An asparagine in the short loop between a strand and a helix marks the site considered here on coenzyme PQQ synthesis protein D (PqqD) from Streptosporangiaceae. The binder is a nanobody of 114 residues.

Target sequence: MSYVRHPQVLWDDVDGQLVLCHTETAQYYELNPMGEKLWRACDGIDLEAMTRLLAETHPEVDLASLAGDVRSYVATLLEENLLCLREG

Starting nanobody sequence: QVQLVESGGGLVQVGGSLRLSCVVSGSTGRNYYMGWYRQAPGKRREMVADINSYPPGDYAGSVKGRFTISRDNAKKTSYLQMNNVKPEDTGVYYCRLDFVRIYWGQGTQVTVSS

The two are predicted to dock like this:
């Protein structure tokens, strides 16, 4: 199971902050640095690959804690309709 | 829904110490950034200290070496330890949570007296 950015979400850097606008709901979002990194990688990536991506820059954090953080953040992005699930 | 509750503000003498707390309620997971901002009378709200998901924190130059930000992920709480306080530290201190959205607390007053 992999994740892609929702096609109706626009995003851009504004003064070093990643800002998202969901055009269907007119809601704005400002992602934290972990969320930005995950968001940019969501072009057909799965949770395991996301966890490995973050582990490269956080070697002192145990992998299970990092996987939990990834799962929680992605779940919130899904709840806000910012990501889509893709099979394959 | 996410809510932030600050506590620990009050009156403190110049050179003294005070510890502020910010408790997060609601569902946010563990990966959020917390920060402390302050607003002095007649001035704009300014960043004081900021911590990402993992130490160390970032600090405004005026508080560096005197203030320490920390977090307890199990209690979903951020702390601001204020040491060697100065009159210019007087103001309302606001907790900020940066997750998918930015959330603010209601603020807690800190007054430094001589």
């Amino acid at each position: 199971m992999s994740y892609v950015r929702h096609p109706q979400v626009l995003w851009d850097d504004v003064d070093g902050q990643l800002v998202l606008c969901h055009t269907e709901t007119a809601q704005y979002y400002e992602l934290n640095p972990m969320g930005e990194k995950l968001w940019r990688a969501c072009d057909g990536i799965d949770l395991e690959a996301m966890t490995r991506l973050l582990a490269e820059t956080h070697p002192e954090v145990d992998l299970a804690s990092l996987a939990g953080d990834v799962r929680s953040y992605v779940a919130t992005l899904l709840e806000e309709n910012l990501l889509c699930l893709r099979e394959g | 829904q996410v809510q932030l509750v600050e506590s620990g503000g009050g009156l403190v003498q110049v050179g003294g110490s005070l510890r502020l707390s910010c408790v997060v309620s609601g569902s946010t997971g563990r990966n959020y950034y917390m920060g402390w901002y302050r607003q002095a009378p007649g001035k704009r709200r300014e960043m004081v200290a900021d911590i990402n998901s993992y130490p160390p924190g970032d600090y405004a130059g005026s508080v560096k070496g005197r203030f320490t930000i920390s977090r307890d992920n199990a209690k979903k709480t951020s702390y601001l330890q204020m040491n060697n306080v100065k009159p210019e530290d007087t103001g309302v201190y606001y907790c900020r949570l940066d997750f998918v959205r930015i959330y603010w607390g209601q603020g807690t007053q800190v007054t430094v007296s001589s």

All structures and binding effects described here come from computation, with none measured by experiment. Numbering runs sequentially along each chain and follows no antibody scheme. Mutations are always in the binder, and each design is made from, and compared with, the best one so far, called the template.

The loop asparagine is the target's Asn32. At the start, the binder's CDR3 runs past it and along the target strand from Gln27 to Glu30, also touching the helix that carries Tyr73 and Thr76. The binder's Arg30 in CDR1 and Tyr54 in CDR2 both reach target Asp69.

## Design 1: positions 29, 32, 33 and 102

G29S+Y32V+Y33Q+I102N ranks worse than the starting template. Binder Gly29 and Tyr32 only graze the target, whereas Tyr33 rests against target Asn32 and Pro33, and Ile102 against Glu30. The variant cannot be placed with confidence. Losing the latter, more substantial contacts may matter, but the mutations cannot be separated.

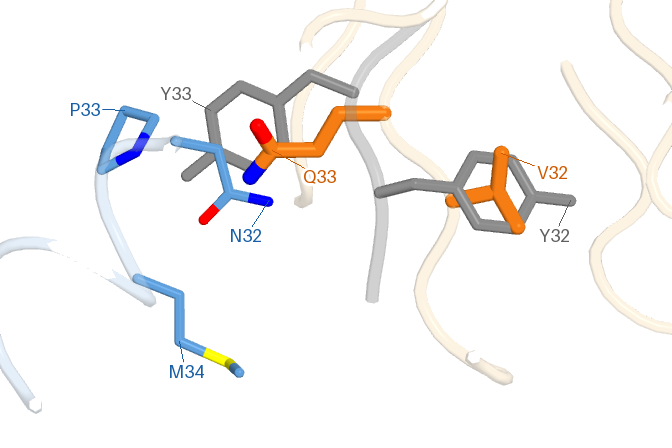
Y33Q and Y32V near target Asn32, Pro33 and Met34, with the variant laid onto the earlier pose, old side chains in gray, new ones in orange and target residues in blue. Here and below, any dashes link polar atoms that lie close in one sampled model; the text follows the consensus of the predictions, so the two can differ.

## Design 2: position 98

D98W is predicted to be strongly advantageous and becomes the template. In CDR3, Asp98 touches only target Asn32. Tryptophan keeps the backbone hydrogen bond to that residue, spreads over Gln17, Leu31 and Pro33, and hydrogen-bonds to the Glu30 backbone. The indole probably suits this patch because it combines a broad nonpolar face with an NH donor. Nearby, binder Val100 exchanges target Leu77 for Leu31, and binder Arg30 gains contact with Gly68.

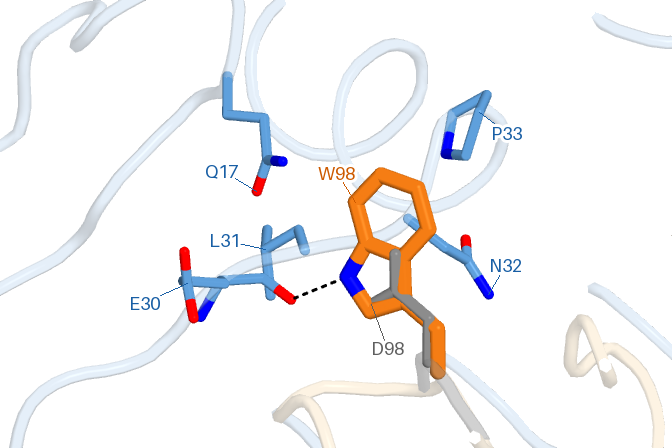
D98W beside target Gln17, Glu30, Leu31, Asn32 and Pro33.

## Design 3: position 100

V100A is expected to hurt badly. Binder Val100 sits among target Tyr29, Leu31, Tyr73 and Thr76, while its backbone pairs with that of Glu30. With alanine, no reliable complex emerges. Alanine could still make the backbone bond, so the likely cause is too little side chain to fill this largely hydrophobic pocket.

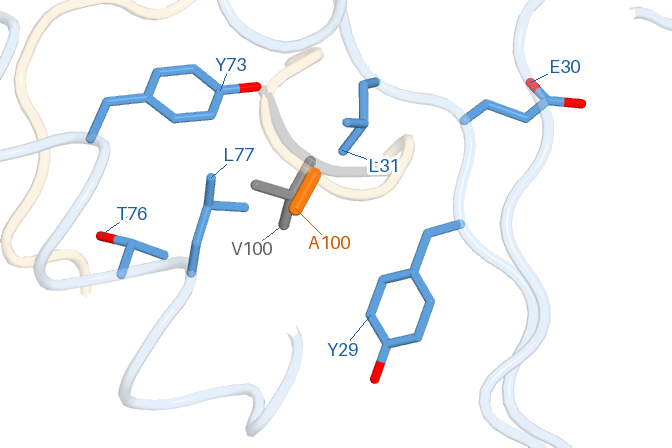
V100A among target Tyr29, Leu31, Tyr73, Thr76 and Leu77.

## Design 4: positions 31, 33, 99 and 101

N31R+Y33M+F99H+R101Y ranks far worse. In the template, binder Asn31 and Tyr33 flank the target's Asn32 loop, Phe99 lies against Tyr73 and Thr76, and Arg101 hydrogen-bonds to Gln27 and the Tyr28 backbone. The variant's placement is uncertain, and no single mutation can be blamed.

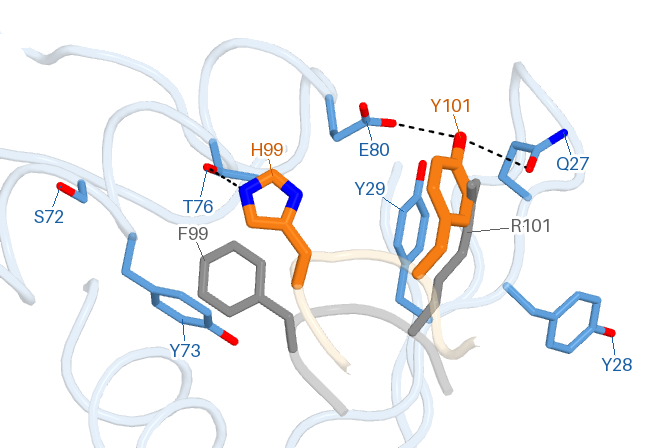
R101Y and F99H with target Gln27, Tyr28, Tyr29, Tyr73 and Thr76.

## Design 5: position 98

W98Y is predicted to be severely damaging, leaving no dependable model of the complex. Tyrosine is aromatic too, but its ring is smaller and its donor points elsewhere. It probably cannot both cover the patch from target Gln17 to Pro33 and reach the Glu30 backbone as tryptophan does.

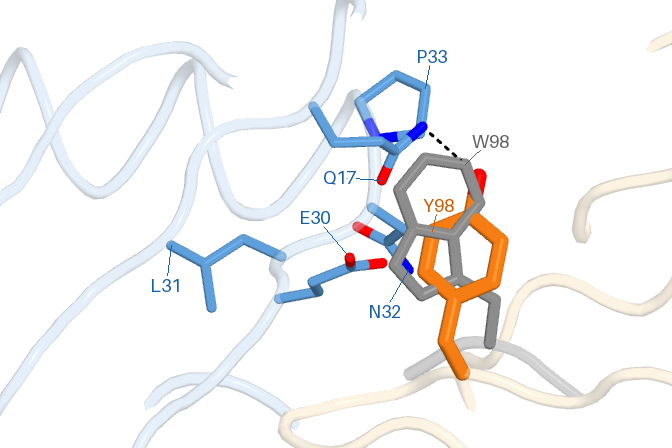
W98Y beside target Gln17, Glu30, Leu31, Asn32 and Pro33.

## Design 6: positions 54, 98, 99 and 101

Y54L+W98R+F99M+R101F is far inferior by the score. It removes binder Tyr54, which touches target Val61 and hydrogen-bonds to Asp69, along with the CDR3 side chains facing Leu31, Tyr73 and Gln27. No convincing arrangement results. Given design 5, losing Trp98 might be enough, although the other mutations may contribute.

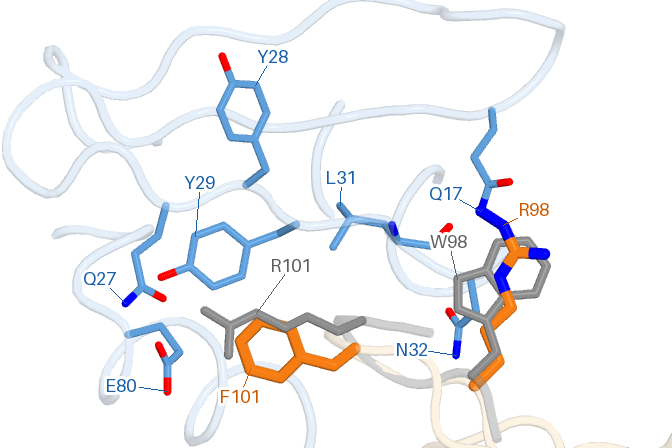
R101F and W98R near target Gln17, Gln27, Tyr29, Leu31 and Asn32.

## Design 7: position 31

N31Y ranks better and is carried forward. Like the asparagine it replaces in CDR1, Tyr31 bonds to target Asn32 through its backbone and touches Met34 and Asp69. It also leans against Asn32, and this extra buried surface may account for the gain.

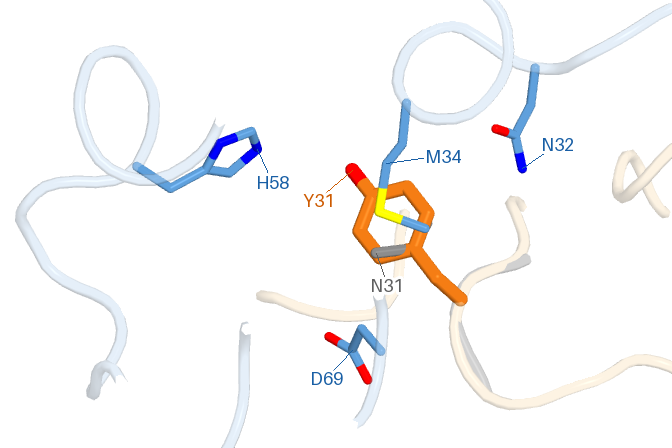
N31Y among target Asn32, Met34, His58 and Asp69.

## Design 8: positions 30, 54 and 101

R30Q+Y54R+R101K is expected to hurt. Binder Gln30 escapes the like charge of target Arg71, but trades Arg30's salt bridge with Asp69 and its contacts with Gly68 and Ser72 for a backbone hydrogen bond to Asp69. Binder Arg54 leaves target Val61 and Asp69 to pair with Glu60. Lys101 stays against target Tyr29 but drops the bonds to Gln27 and Tyr28. These losses apparently outweigh both the new salt bridge and a hydrogen bond gained between binder Tyr31 and target His58.

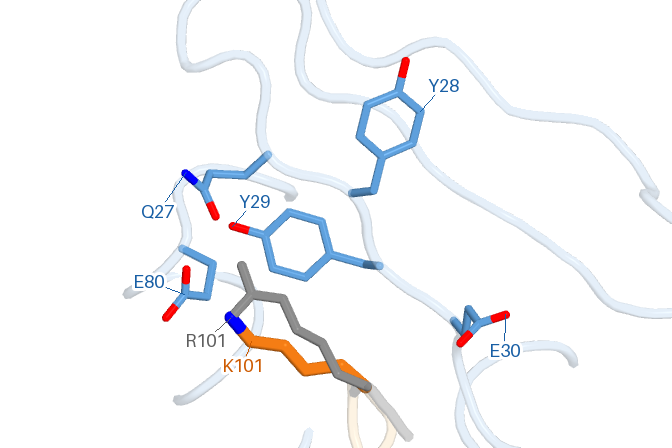
R101K beside target Gln27, Tyr28, Tyr29, Glu30 and Glu80.

## Design 9: position 31

Y31F ranks far worse. Binder Phe31 has no stable contact with the target, where tyrosine meets Asn32, Met34 and Asp69, and neighboring Arg30 loses its hold on target Gly68, Asp69 and Ser72. Only a hydroxyl has gone, and it makes no hydrogen bond to the target in the template, so the contacts do not explain why CDR1 lets go.

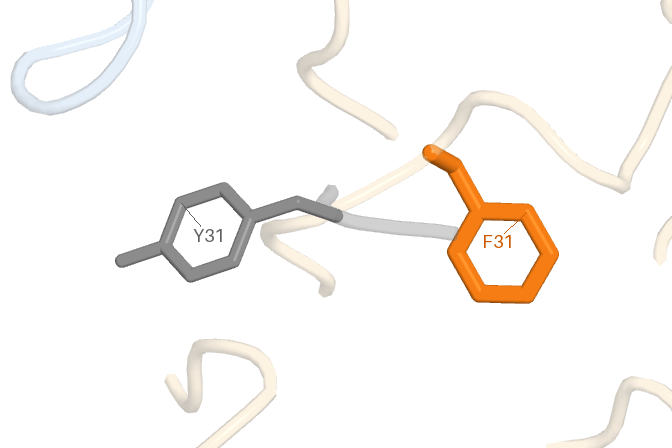
Y31F with the old binder laid onto the new pose and no target residue close enough to be drawn.

## Design 10: positions 32, 33 and 101

Y32H+Y33W+R101I is predicted to be highly damaging, and the binder finds no well-defined position. The CDR1 mutations alter the rings beside target Asn32 and Pro33. Isoleucine at 101 cannot reproduce arginine's side-chain hydrogen bonds to the target strand, a plausible cause that this combination does not isolate.

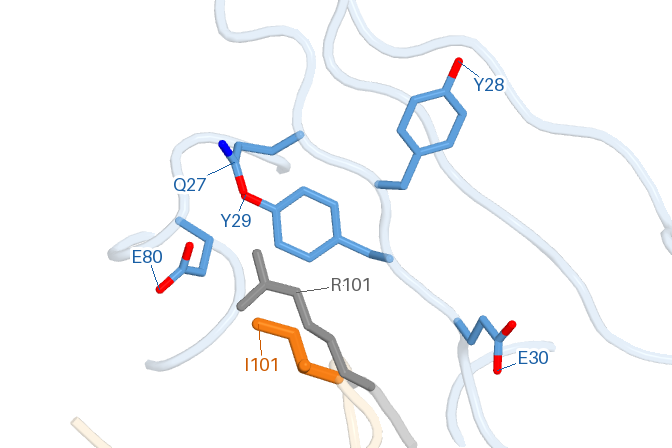
R101I near target Gln27, Tyr28, Tyr29, Glu30 and Glu80.

## Design 11: positions 31, 54 and 99

Y31G+Y54F+F99H is superior by the score and becomes the template. Binder Gly31 keeps only the backbone bond to target Asn32, so a side chain here is evidently dispensable in this setting. Phe54 gives up the hydrogen bond to target Asp69 but adds Leu66 to its Val61 contact, a nonpolar setting suited to a plain ring. Binder Ser53 now bonds to Asp69 instead. His99 preserves phenylalanine's contacts with target Asn32, Tyr73 and Thr76. The credit belongs to the set.

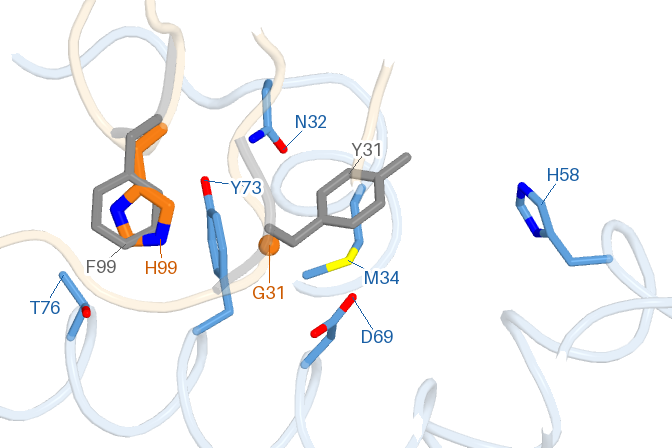
F99H and Y31G with target Asn32, Met34, Asp69, Tyr73 and Thr76.

## Design 12: position 101

R101V is expected to hurt greatly, and the complex is no longer modelled with confidence. Binder Arg101 lies along target Tyr29 and reaches Gln27 and the Tyr28 backbone. Valine has neither the length nor the donors for this, which suggests that replacing the arginine also contributes to the losses in designs 4, 6, 8 and 10.

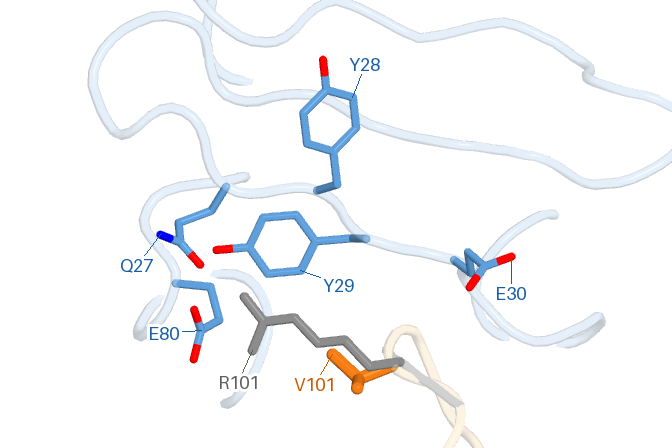
R101V near target Gln27, Tyr28 and Tyr29, with the variant laid onto the earlier pose.

## Design 13: positions 28, 32, 33 and 100

T28I+Y32S+Y33N+V100I is predicted to be advantageous and is adopted as the template. Binder position 28 still makes no steady contact, and Ser32 only brushes target Asn32, as tyrosine does. Binder Asn33 replaces a ring lying against target Asn32 and Pro33 with a hydrogen bond to Asn32. Ile100 retains valine's contacts and extends to target Glu80, while binder Arg30 loses its backbone bond to Ser72. A fuller pocket and the new polar pairing are plausible contributors, though neither is tested alone.

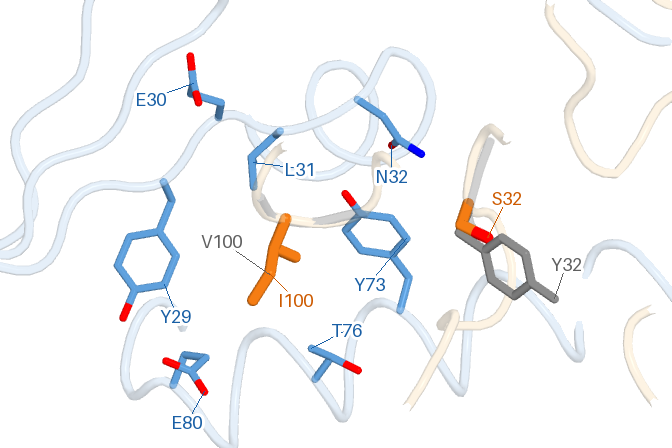
V100I and Y32S with target Tyr29, Leu31, Asn32, Tyr73, Thr76 and Glu80.

## Design 14: positions 31, 54, 100 and 101

G31S+F54N+I100M+R101E ranks far worse and yields no trustworthy pose. It adds a side chain beside target Asn32, removes the ring facing His58, Val61 and Leu66, puts a flexible chain in the Tyr29 pocket, and reverses the charge at binder position 101. That last mutation is the prime suspect after design 12, without being proven responsible.

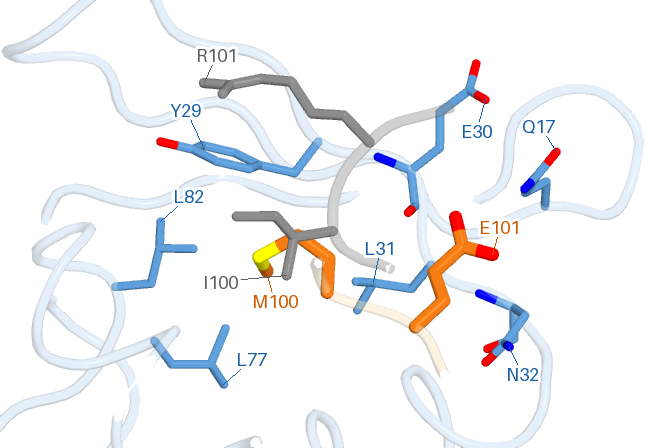
I100M and R101E near target Tyr29, Glu30, Leu31, Asn32 and Leu77.

## Design 15: position 99

H99R is predicted to be tolerated, ranking about level with the template, which is retained. Arginine keeps the backbone bonds to target Asn32 and Tyr73 and still lies against Tyr73. It swaps histidine's packing against Thr76 for hydrogen bonds to Thr76 and Ser72. The exchange seems even, perhaps because the main chain does much of the work here.

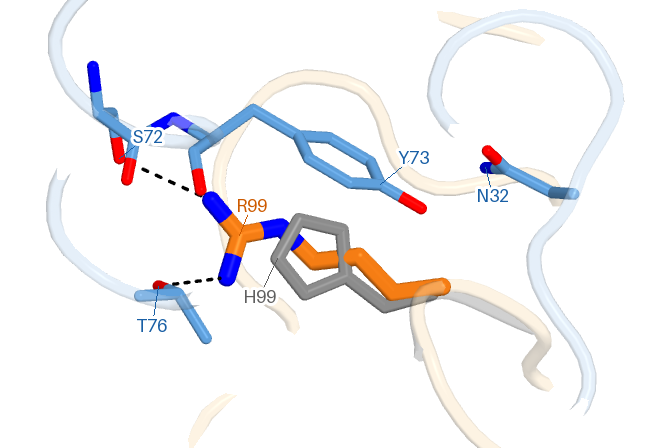
H99R beside target Asn32, Ser72, Tyr73 and Thr76.

## Design 16: positions 54, 101 and 102

F54L+R101Y+I102N is much inferior by the score. The binder loses its aromatic contact with target His58, Val61 and Leu66, the arginine that bonds to Gln27 and Tyr28, and the isoleucine against Glu30. With the resulting pose in doubt, the loss cannot be apportioned, though it fits the sensitivity of position 101.

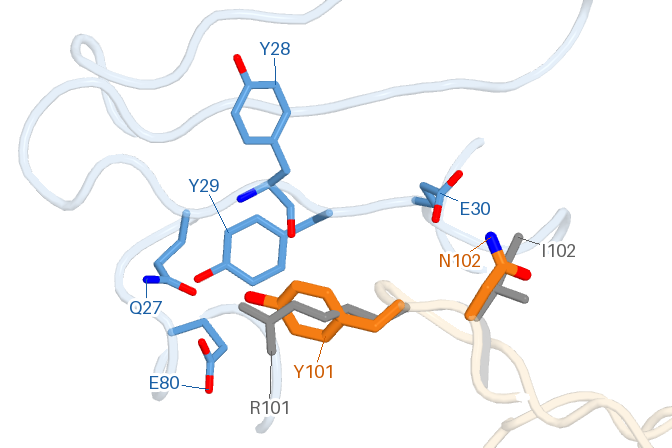
R101Y and I102N near target Gln27, Tyr28, Tyr29 and Glu30, with the variant laid onto the earlier pose.

## Design 17: position 31

G31L is expected neither to help nor to hurt, and the template stands. Leucine keeps the backbone bond to target Asn32 and nestles against Met34, Asp69, Val70 and Tyr73, while binder Phe54 also gains Met34. However, binder Ser53 loses its bond to target Asp69, and Arg30 its contact with Gly68. The gains and losses appear to cancel.

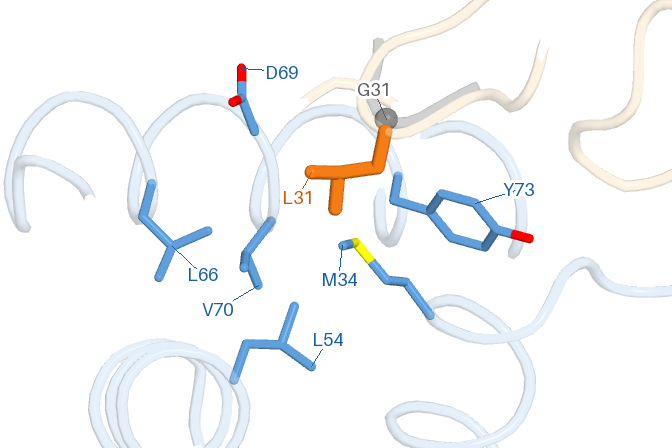
G31L among target Met34, Leu66, Asp69, Val70 and Tyr73.

## Design 18: positions 30, 98, 100 and 101

R30I+W98Y+I100V+R101L is predicted to be very damaging, with no credible placement of the binder. It removes the salt bridge to target Asp69, the indole over Leu31 and the arginine along the strand, and shortens the side chain that reaches Glu80. Valine at 100 serves in earlier templates, so the other mutations are likelier causes.

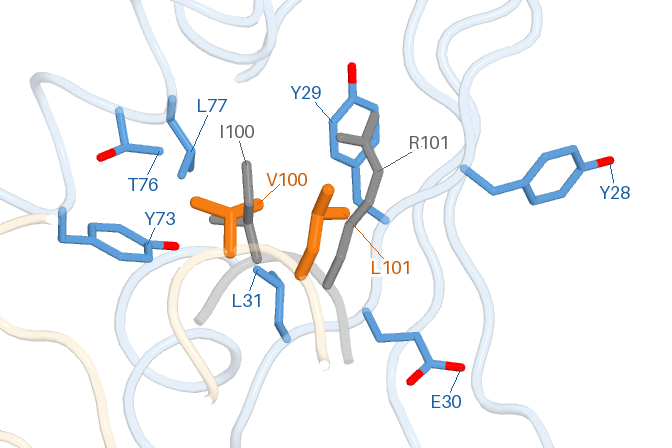
I100V and R101L near target Tyr28, Tyr29, Leu31, Tyr73 and Thr76.

## What the target wants from a binder

The best overall is design 13, which ranks far better than the start and has a confidently predicted interface. It carries T28I, N31G, Y32S, Y33N, Y54F, D98W, F99H and V100I.

Final nanobody sequence: QVQLVESGGGLVQVGGSLRLSCVVSGSIGRGSNMGWYRQAPGKRREMVADINSFPPGDYAGSVKGRFTISRDNAKKTSYLQMNNVKPEDTGVYYCRLWHIRIYWGQGTQVTVSS

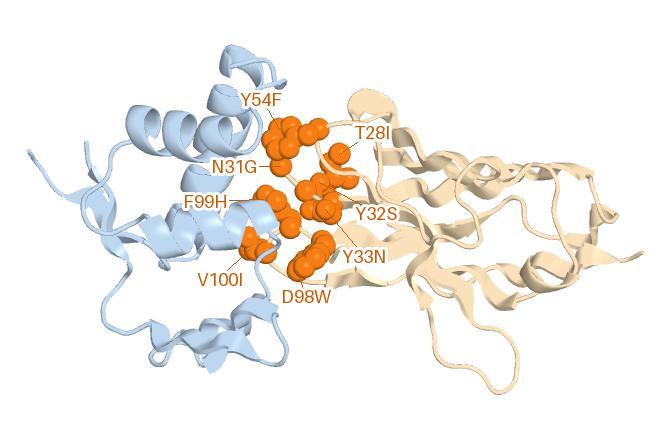
The whole final complex, with the target in pale blue, the binder in pale orange and the side chains that differ from the start as orange spheres.

The predictions favor a CDR3 whose backbone pairs with target Glu30 and Asn32, anchored by the side chains at 98, 100 and 101. Binder position 98 calls for tryptophan, covering the target's Leu31 loop and bonding to the Glu30 backbone. Position 100 suits a branched hydrophobic residue, valine or isoleucine, between target Tyr29 and Tyr73. Position 101 favors arginine, reaching target Gln27 and Tyr28. Position 99 is freer, accepting phenylalanine, histidine or arginine.

Around this core, the higher-ranking designs keep binder Arg30 paired with target Asp69, an aromatic ring at 54 against Val61, and Ile102 against Glu30, although these positions are only varied in combinations. Position 31 accommodates asparagine, tyrosine, glycine or leucine in the settings tried, each preserving the backbone bond to target Asn32.

The predictions argue against tyrosine at 98, alanine at 100 and phenylalanine in place of Tyr31. They also disfavor replacing Arg101, since every design that does so ranks below its template.